# Fitting a nanobody to MutT

The surface this nanobody covers combines aromatic side chains, several arginines and a short helix, framed by strands and loops. It belongs to MutT, a NUDIX-family 8-oxo-dGTP pyrophosphatase from Acidimicrobiales.

Target sequence: MTEPNWREATRGLVIDEDDRLLMVKYVFPSGDVRWGTPGGGLDPGEDHIVGLHRELHEELGLTGATIGPHVWDRRHLFPMLTGHDGQRERYFLVRVGHFDPVPAIGWEQMRAEFLHDVRWWTVDELDASPESCIPNRLTTHLRTLLTDGPPPSPIDISD

Starting nanobody: QVQLVESGGGLVQPGGSLRLSCAASGFSITKFWMYWVRQAPGKGPEWLSHMSKDGSLIKYTDSVKGRFTISRDNAKNTLYLQMNSLKPDDTAVYYCVALFEGVGEINYWGQGTQVTVSS

Here is the predicted structure of the unmutated complex.
Amino acid sequence: MTEPNWREATRGLVIDEDDRLLMVKYVFPSGDVRWGTPGGGLDPGEDHIVGLHRELHEELGLTGATIGPHVWDRRHLFPMLTGHDGQRERYFLVRVGHFDPVPAIGWEQMRAEFLHDVRWWTVDELDASPESCIPNRLTTHLRTLLTDGPPPSPIDISD
Amino acid sequence: QVQLVESGGGLVQPGGSLRLSCAASGFSITKFWMYWVRQAPGKGPEWLSHMSKDGSLIKYTDSVKGRFTISRDNAKNTLYLQMNSLKPDDTAVYYCVALFEGVGEINYWGQGTQVTVSS
């Protein structure tokens, strides 16, 4: 078996002074809904930090943020067909002052990519929500991060 | 309603050609990675080929490289698989799959079309 062809992705744990997490909402044509962290796949030759700055600007209108430590790794194989393909994500802590996100690419382009909302969540709201959040066990990992601070090396949060 | 419908399968002699079509409705194929997969009797699913959302990345499994060609027509919202130099080992049900590789790992499957290669 050959190694999977990894799609490299970069994600931001964008957290304000009150420990709220900024999440993005996907609504797919089938009606499926997922909440995730801002970010996305790297462009060819792009490093994770440069890619994260680009994605935070596109999806949130955020510029000039200091990208903090790489705290989590997540790998997943694309289901059922994809012993050859998968995604590897690096998650970075991004501490910011609270702001109202406005996507730099505009809501028409956001919805063309199935993005329908951007919202600040408290950890308690996330824990109580029936809505699907990615990564799995997000609130467990997030509480550990908020309590213990950044780990000395990234934690593998793969399912 | 999200749907993928494969067509163009059938019975063909070894060395022959078929062109499979996969018509998508309820979504744009340009927003998904598009895959061809087959399942032969008594075997698990086998990935054959895929195409990235913008069409710029195309890959094939070794057993079909040079014989099969993936393409699409965005105006018709349709994916194609041109199959040349068909062999009895290509006998299978062929499926079209749409995969969103971002958050949520959403995938949609067609019902499949039968390809039989027999003398």
């Amino acid at each position: 078996m050959t190694e999977p062809n990894w799609r490299e992705a970069t994600r931001g744990l964008v957290i304000d002074e009150d420990d709220r997490l900024l999440m993005v909402k996907y609504v797919f044509p089938s009606g499926d809904v997922r909440w995730g962290t801002p970010g996305g796949g790297l462009d060819p030759g792009e490093d994770h930090i440069v890619g994260l700055h680009r994605e935070l600007h596109e999806e949130l209108g955020l510029t000039g943020a200091t990208i903090g430590p790489h705290v989590w790794d997540r790998r997943h194989l694309f289901p059922m067909l994809t012993g050859h393909d998968g995604q590897r994500e690096r998650y970075f802590l991004v501490r910011v002052g609270h702001f109202d996100p406005v996507p730099a690419i505009g809501w028409e382009q956001m919805r063309a990519e199935f993005l329908h909302d951007v919202r600040w969540w408290t950890v308690d709201e996330l824990d109580a929500s029936p809505e699907s959040c990615i990564p799995n066990r997000l609130t467990t990992h997030l509480r550990t991060l908020l309590t213990d601070g950044p780990p000395p090396s990234p934690i593998d949060i793969s399912d | 309603q999200v749907q993928l419908v494969e067509s163009g399968g059938g019975l063909v002699q070894p060395g022959g050609s078929l062109r499979l079509s996969c018509a998508a409705s309820g979504f744009s194929i340009t927003k998904f990675w598009m895959y061809w997969v087959r399942q032969a009797p008594g075997k698990g699913p086998e990935w054959l080929s895929h195409m990235s959302k913008d069409g710029s990345l195309i890959k094939y499994t070794d057993s079909v490289k040079g014989r099969f060609t993936i393409s699409r027509d965005n105006a018709k919202n349709t994916l194609y698989l041109q199959m040349n130099s068909l062999k009895p080992d290509d006998t299978a049900v062929y499926y079209c799959v749409a995969l969103f590789e971002g958050v949520g790992e959403i995938n949609y499957w067609g019902q499949g079309t039968q390809v039989t290669v027999s003398s």

Every structure and every shift in binding described here is a computed prediction, unchecked by experiment. Numbering runs sequentially along each chain, without an antibody scheme. Each round mutates the current lead, initially the starting nanobody, and is judged against it.

## Round 1: K31Q + V103I

Q: The binder's Lys31 (CDR1) forms a salt bridge with the target's Glu113, while Val103 (CDR3) meets target Tyr26, Gly36 and Ile134. What do glutamine and isoleucine change?

A: The variant is expected to be a stronger binder and becomes the current lead. Gln31 trades the salt bridge for a hydrogen bond to the target's Ala112 backbone. Ile103 keeps the same neighbours, perhaps filling the space better. Either mutation could be responsible.

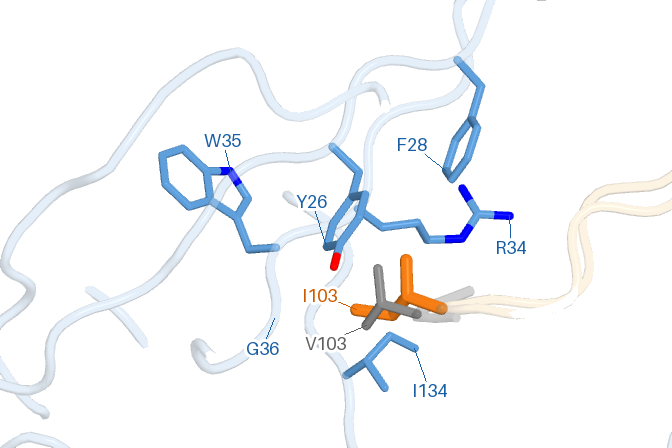
V103I near Tyr26, Gly36 and Ile134, with the old side chain gray, the new one orange and target residues blue. Here and below, any dashes link polar atoms that lie close in one sampled model; the description keeps to bonds found in a majority of the models.

## Round 2: Q31L + I106F

Q: Gln31 bonds to the target's Ala112, and Ile106 (CDR3) rests against target Phe28 and Asp32. How do leucine and phenylalanine fare?

A: A much weaker binder is expected, and no reliable binding pose emerges. Leucine's side chain cannot hydrogen-bond and phenylalanine needs more room, so either might disturb the fit.

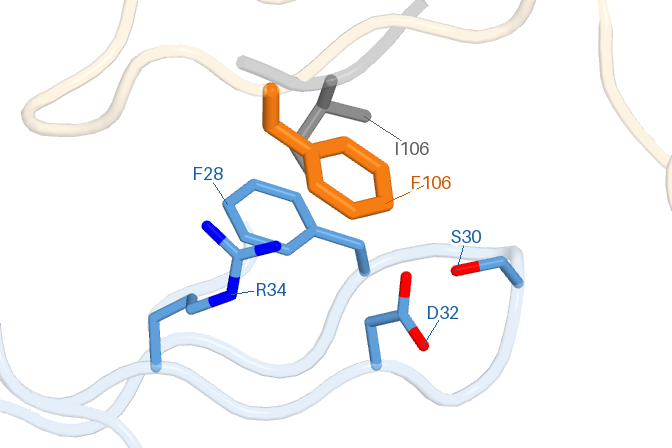
I106F beside target Phe28, Asp32 and Arg34.

## Round 3: K59Q + I106F

Q: Lys59 (CDR2) has no lasting partner in the current lead. What if it becomes glutamine while phenylalanine replaces Ile106, beside target Phe28 and Asp32?

A: This pair is expected to be a far weaker binder. Gln59 only grazes target Leu81. Phe106 adds target Arg34, but the binder's Tyr108 loses its hydrogen bond to target Ser30, possibly nudged by the ring.

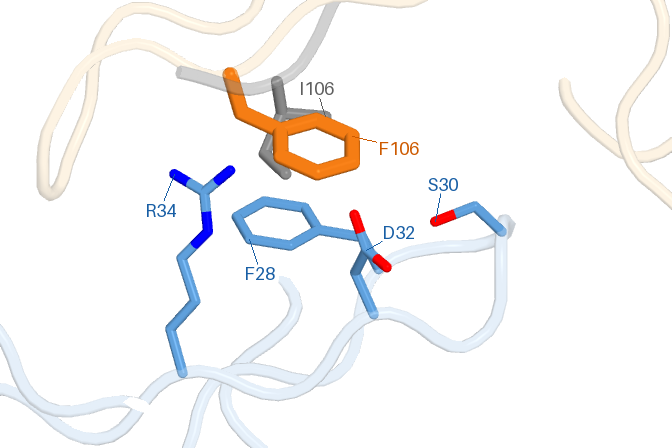
I106F with target Phe28, Ser30, Asp32 and Arg34.

## Round 4: G102D + G104P

Q: Two CDR3 glycines, Gly102 and Gly104, merely brush the target's Gln87 and Arg34, respectively. What happens with aspartate and proline?

A: We can expect a stronger binder, and both mutations carry forward. Asp102 makes backbone hydrogen bonds with target Arg11 and Gln87, and Pro104 nestles against target His76 and Phe78. An acid plausibly suits the nearby arginines, and replacing glycines may steady the loop.

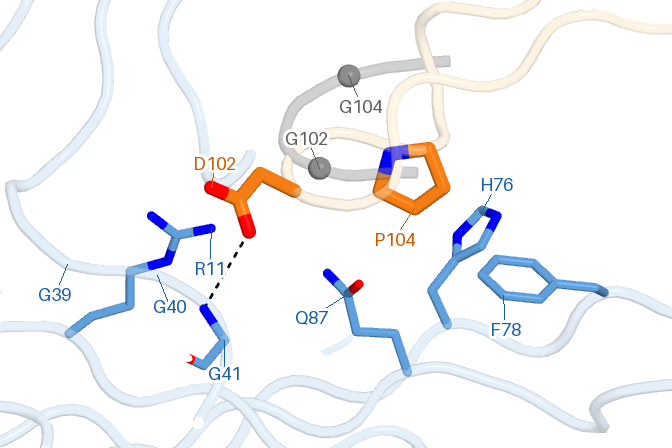
G102D + G104P among target Arg11, His76, Phe78 and Gln87.

## Round 5: F27Y + I106L

Q: Phe27 (CDR1) touches the target's Pro29, and Ile106 now contacts target Phe28, Asp32 and Arg34. What follows from adding a hydroxyl to one and moving a branch on the other?

A: The result is expected to be a much weaker binder. The changes are chemically modest, and without a dependable pose the cause stays unclear.

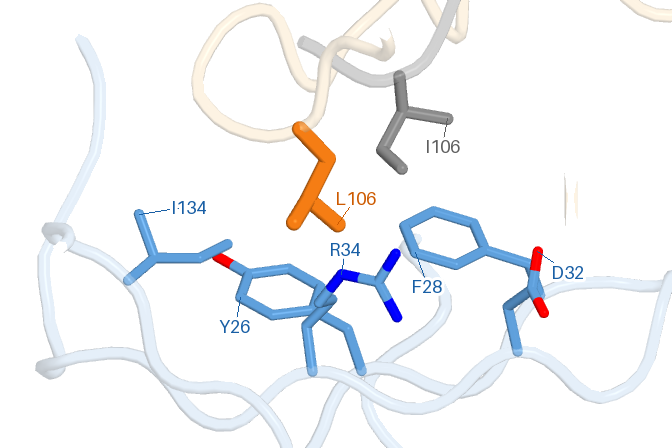
I106L near target Phe28, Asp32 and Arg34.

## Round 6: D102V + I106M

Q: Asp102 bonds with target Arg11 and Gln87, and Ile106 lies against target Phe28. How do valine and methionine compare?

A: They are expected to make a far weaker binder, with no convincing pose. Valine removes a charge near arginine, and methionine is floppier than isoleucine; both are plausible costs.

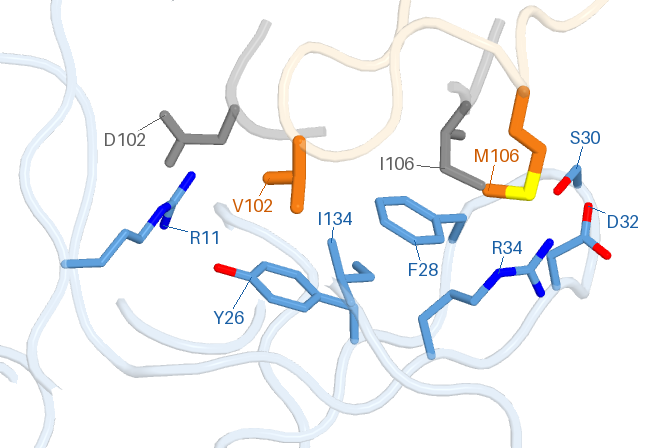
D102V + I106M around target Arg11, Phe28 and Asp32.

## Round 7: Y35T + F100L

Q: The binder's Tyr35 (CDR1) meets target Leu81, and Phe100 (CDR3) sits among target Tyr26, Phe28 and Phe114. What do smaller side chains do?

A: Expect a much weaker binder. Thr35 scarcely reaches Leu81 and Leu100 loses Tyr26, suggesting that the rings fill space their replacements cannot.

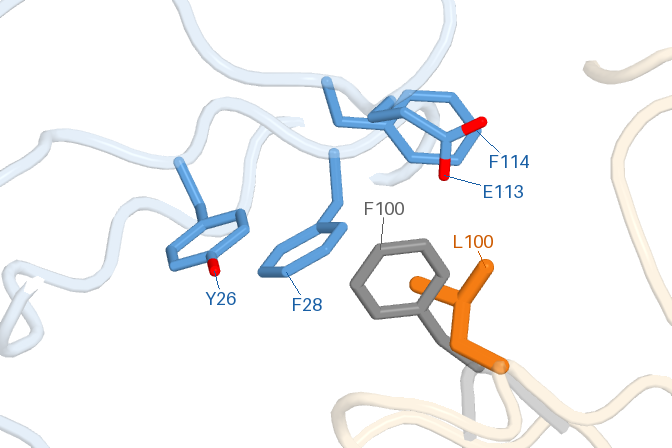
F100L amid target Tyr26, Phe28 and Phe114.

## Round 8: F27L + D102Y

Q: Phe27 leans on target Pro29, and Asp102 bonds with target Arg11 and Gln87. What about leucine and tyrosine?

A: This design is expected to be a weaker binder. Leu27 lets go of Pro29, as does the binder's Phe32. Tyr102 reaches target Arg11, Tyr26, Glu89 and Ile134 but lacks the backbone hydrogen bonds, so the added contacts apparently fail to cover the losses.

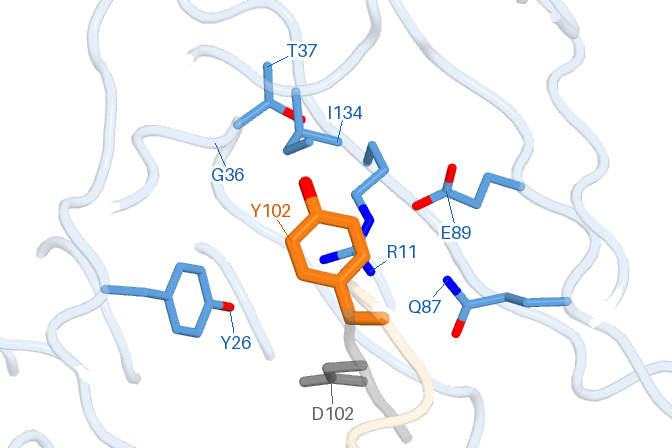
D102Y near target Arg11, Tyr26, Glu89 and Ile134.

## Round 9: I106L + Y108M

Q: Ile106 adjoins target Phe28, Asp32 and Arg34, while Tyr108 (CDR3) touches and hydrogen-bonds to target Ser30. Where do leucine and methionine lead?

A: To what is expected to be a far weaker binder. Leu106 keeps the same partners, but Met108 finds none, making the lost Ser30 contact a likely contributor.

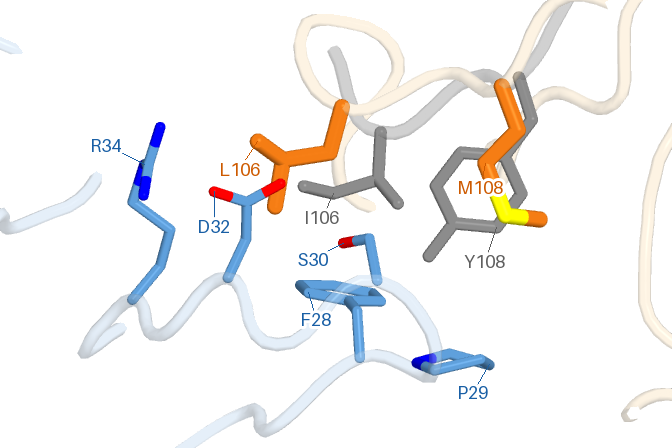
I106L + Y108M beside target Phe28, Ser30 and Asp32.

## Round 10: Y35P + I103N

Q: Tyr35 contacts target Leu81, and Ile103 now sits against target Tyr26, Phe28 and Ile134. How do proline and asparagine behave?

A: A far weaker binder is expected, and the model settles on no trustworthy pose. Proline may distort the binder's strand, while asparagine brings a polar amide into greasy surroundings.

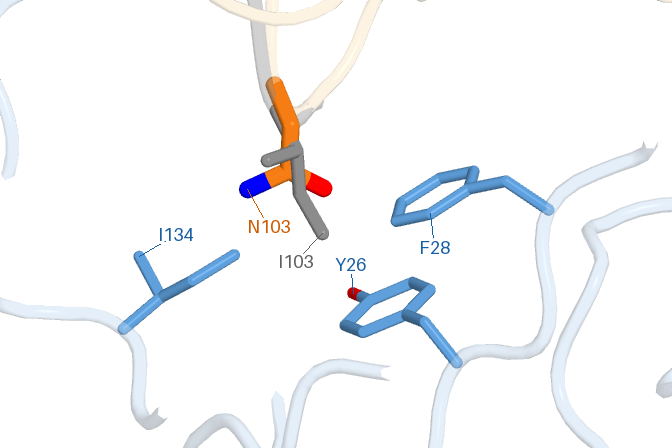
I103N with target Tyr26, Phe28 and Ile134.

## Round 11: D102K + Y108G

Q: Asp102 bonds with target Arg11 and Gln87, and Tyr108 with target Ser30. What if one charge flips and the other side chain disappears?

A: The variant is expected to be a much weaker binder and has no reliable pose. Lysine may repel Arg11, and glycine cannot replace the ring or its hydroxyl.

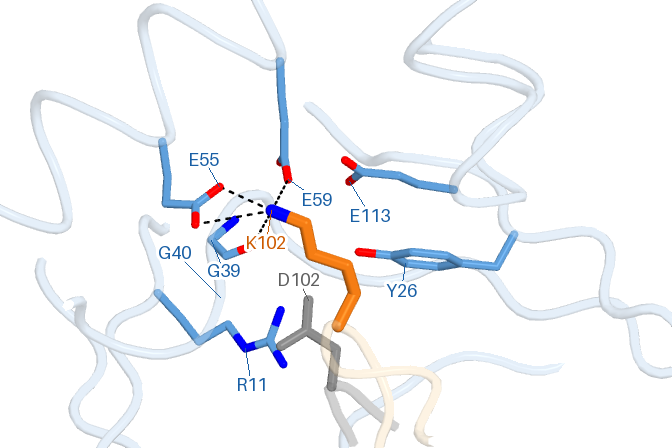
D102K near target Arg11, Glu55 and Glu59.

## Round 12: I106F + Y108F

Q: Ile106 meets target Phe28, Asp32 and Arg34, and Tyr108 bonds to target Ser30. How does phenylalanine do at both positions?

A: The expectation is a weaker binder. Phe106 loses Arg34, and Phe108 still touches Ser30 but cannot hydrogen-bond to it. Keeping the ring may explain why the drop is milder than with methionine or glycine at 108.

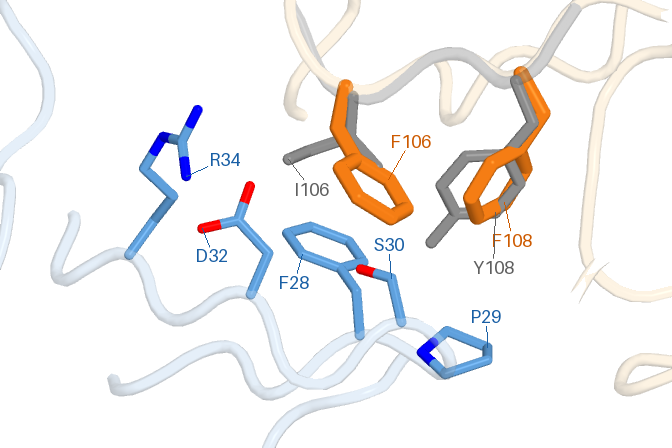
I106F + Y108F beside target Phe28, Ser30, Asp32 and Arg34.

## Round 13: K53R + L57T

Q: In CDR2, Lys53 forms a salt bridge with target Glu113, while Leu57 has no regular partner. What do arginine and threonine bring?

A: Together they are expected to give a stronger binder, which becomes the current lead. Arg53 keeps the bridge and Thr57 makes no lasting contact. Arginine's broad charged tip may pair better, but the contacts do not explain the gain.

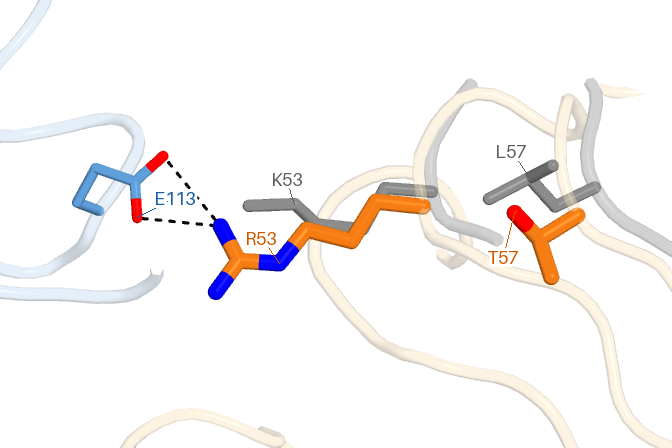
K53R + L57T, shown with target Glu113.

## Round 14: F100Y + Y108F

Q: Phe100 lies among target Tyr26, Phe28 and Phe114, and Tyr108 bonds to target Ser30. What if they swap identities?

A: The swap is expected to yield a weaker binder. Tyr100 keeps its aromatic neighbours and adds hydrogen bonds to target Glu113, while Phe108 loses the bond to Ser30. That loss, or the cost of burying a hydroxyl, may outweigh the additions.

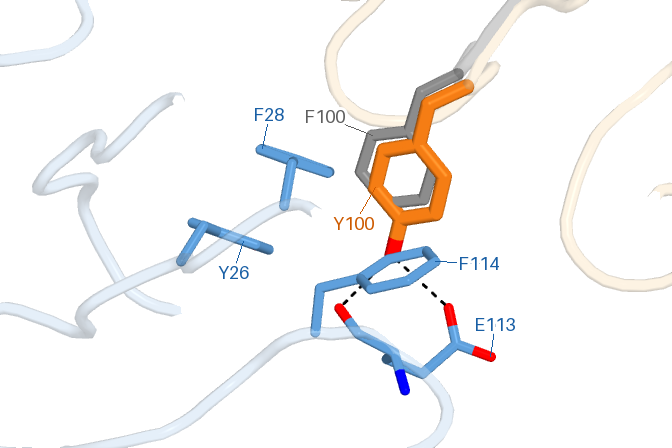
F100Y near target Tyr26, Phe28, Glu113 and Phe114.

## Round 15: R53Y + F100Y

Q: Arg53 pairs with target Glu113, and Phe100 occupies the target's aromatic cluster. How does tyrosine fare at both?

A: This one is expected to be a weaker binder. Tyr100 bonds to the Glu113 backbone, but Tyr53 has no stable partner. The missing salt bridge is a plausible cause, though Tyr100 may share the blame.

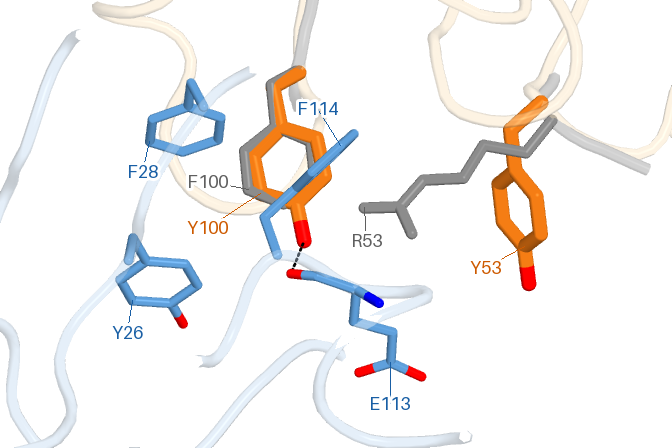
F100Y + R53Y around target Glu113 and Phe114.

## Round 16: R53M + F100A

Q: What if methionine replaces Arg53, partner of target Glu113, and alanine replaces Phe100, neighbour of target Tyr26, Phe28 and Phe114?

A: A much weaker binder is expected, without a credible pose. Methionine cannot form the salt bridge, and alanine probably leaves a cavity among the rings.

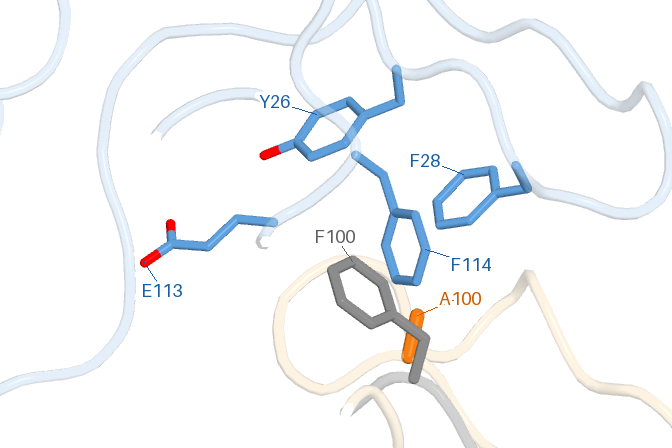
F100A within target Tyr26, Phe28 and Phe114.

## Round 17: L99T + I103P

Q: Leu99 (CDR3) touches target Phe78 and Met80, and Ile103 meets target Tyr26, Phe28 and Ile134. What do threonine and proline do?

A: They are expected to make a far weaker binder. Thr99 loses its partners. Pro103 keeps its own, but the binder's Phe100 loses target Tyr26 and Asp102 loses its backbone bond to target Arg11, hinting at a shifted loop.

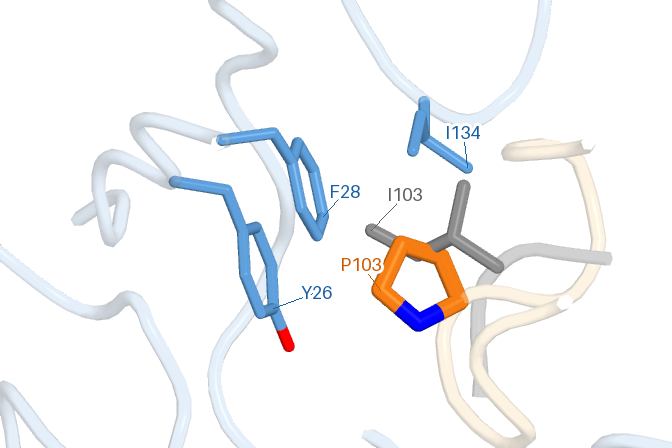
I103P against target Tyr26, Phe28 and Ile134.

## The best design

The lead from round 13 is the best overall, carrying K31Q + K53R + L57T + G102D + V103I + G104P. It is expected to be a much stronger binder than the starting nanobody, and its interface is modelled with confidence.

Final sequence: QVQLVESGGGLVQPGGSLRLSCAASGFSITQFWMYWVRQAPGKGPEWLSHMSRDGSTIKYTDSVKGRFTISRDNAKNTLYLQMNSLKPDDTAVYYCVALFEDIPEINYWGQGTQVTVSS

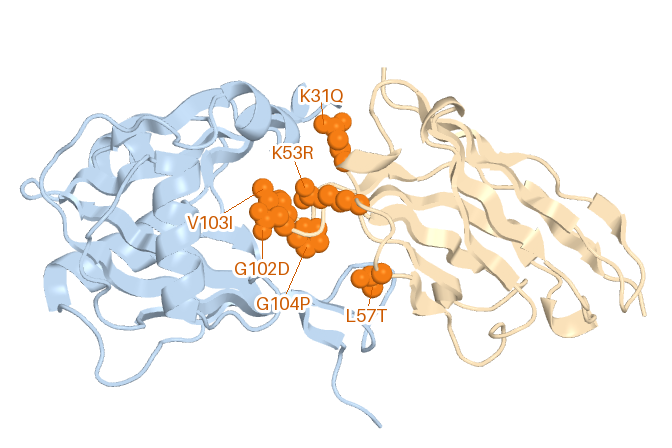
The final complex, with the target pale blue, the binder pale orange and side chains that differ from the start as orange spheres.

## What this target wants

Mutations came in pairs, so single-position preferences are inferences.

The predictions favor a hydrophobic CDR3 core: Phe100 and Ile103 against the target's Tyr26 and Phe28, Leu99 and Pro104 against its Phe78, and Ile106 beside its Phe28 and Asp32. Around that core, they favor binder aromatics at 27 and 35, facing target Pro29 and Leu81, and Tyr108 with its hydroxyl bonded to target Ser30.

They also favor complementary charges. In the final model, the binder's Glu101, Asp102 and Glu105 form salt bridges with target Arg7, Arg11 and Arg74. Binder Arg53 pairs with target Glu113, and Gln31 bonds to the nearby Ala112 backbone.

The predictions argue against shrinking those aromatics, making 99 or 103 polar, and removing the charge at 53 or 102. Every pair that replaces Ile106, Phe100 or Tyr108 is expected to be a weaker binder, even when it adds contacts.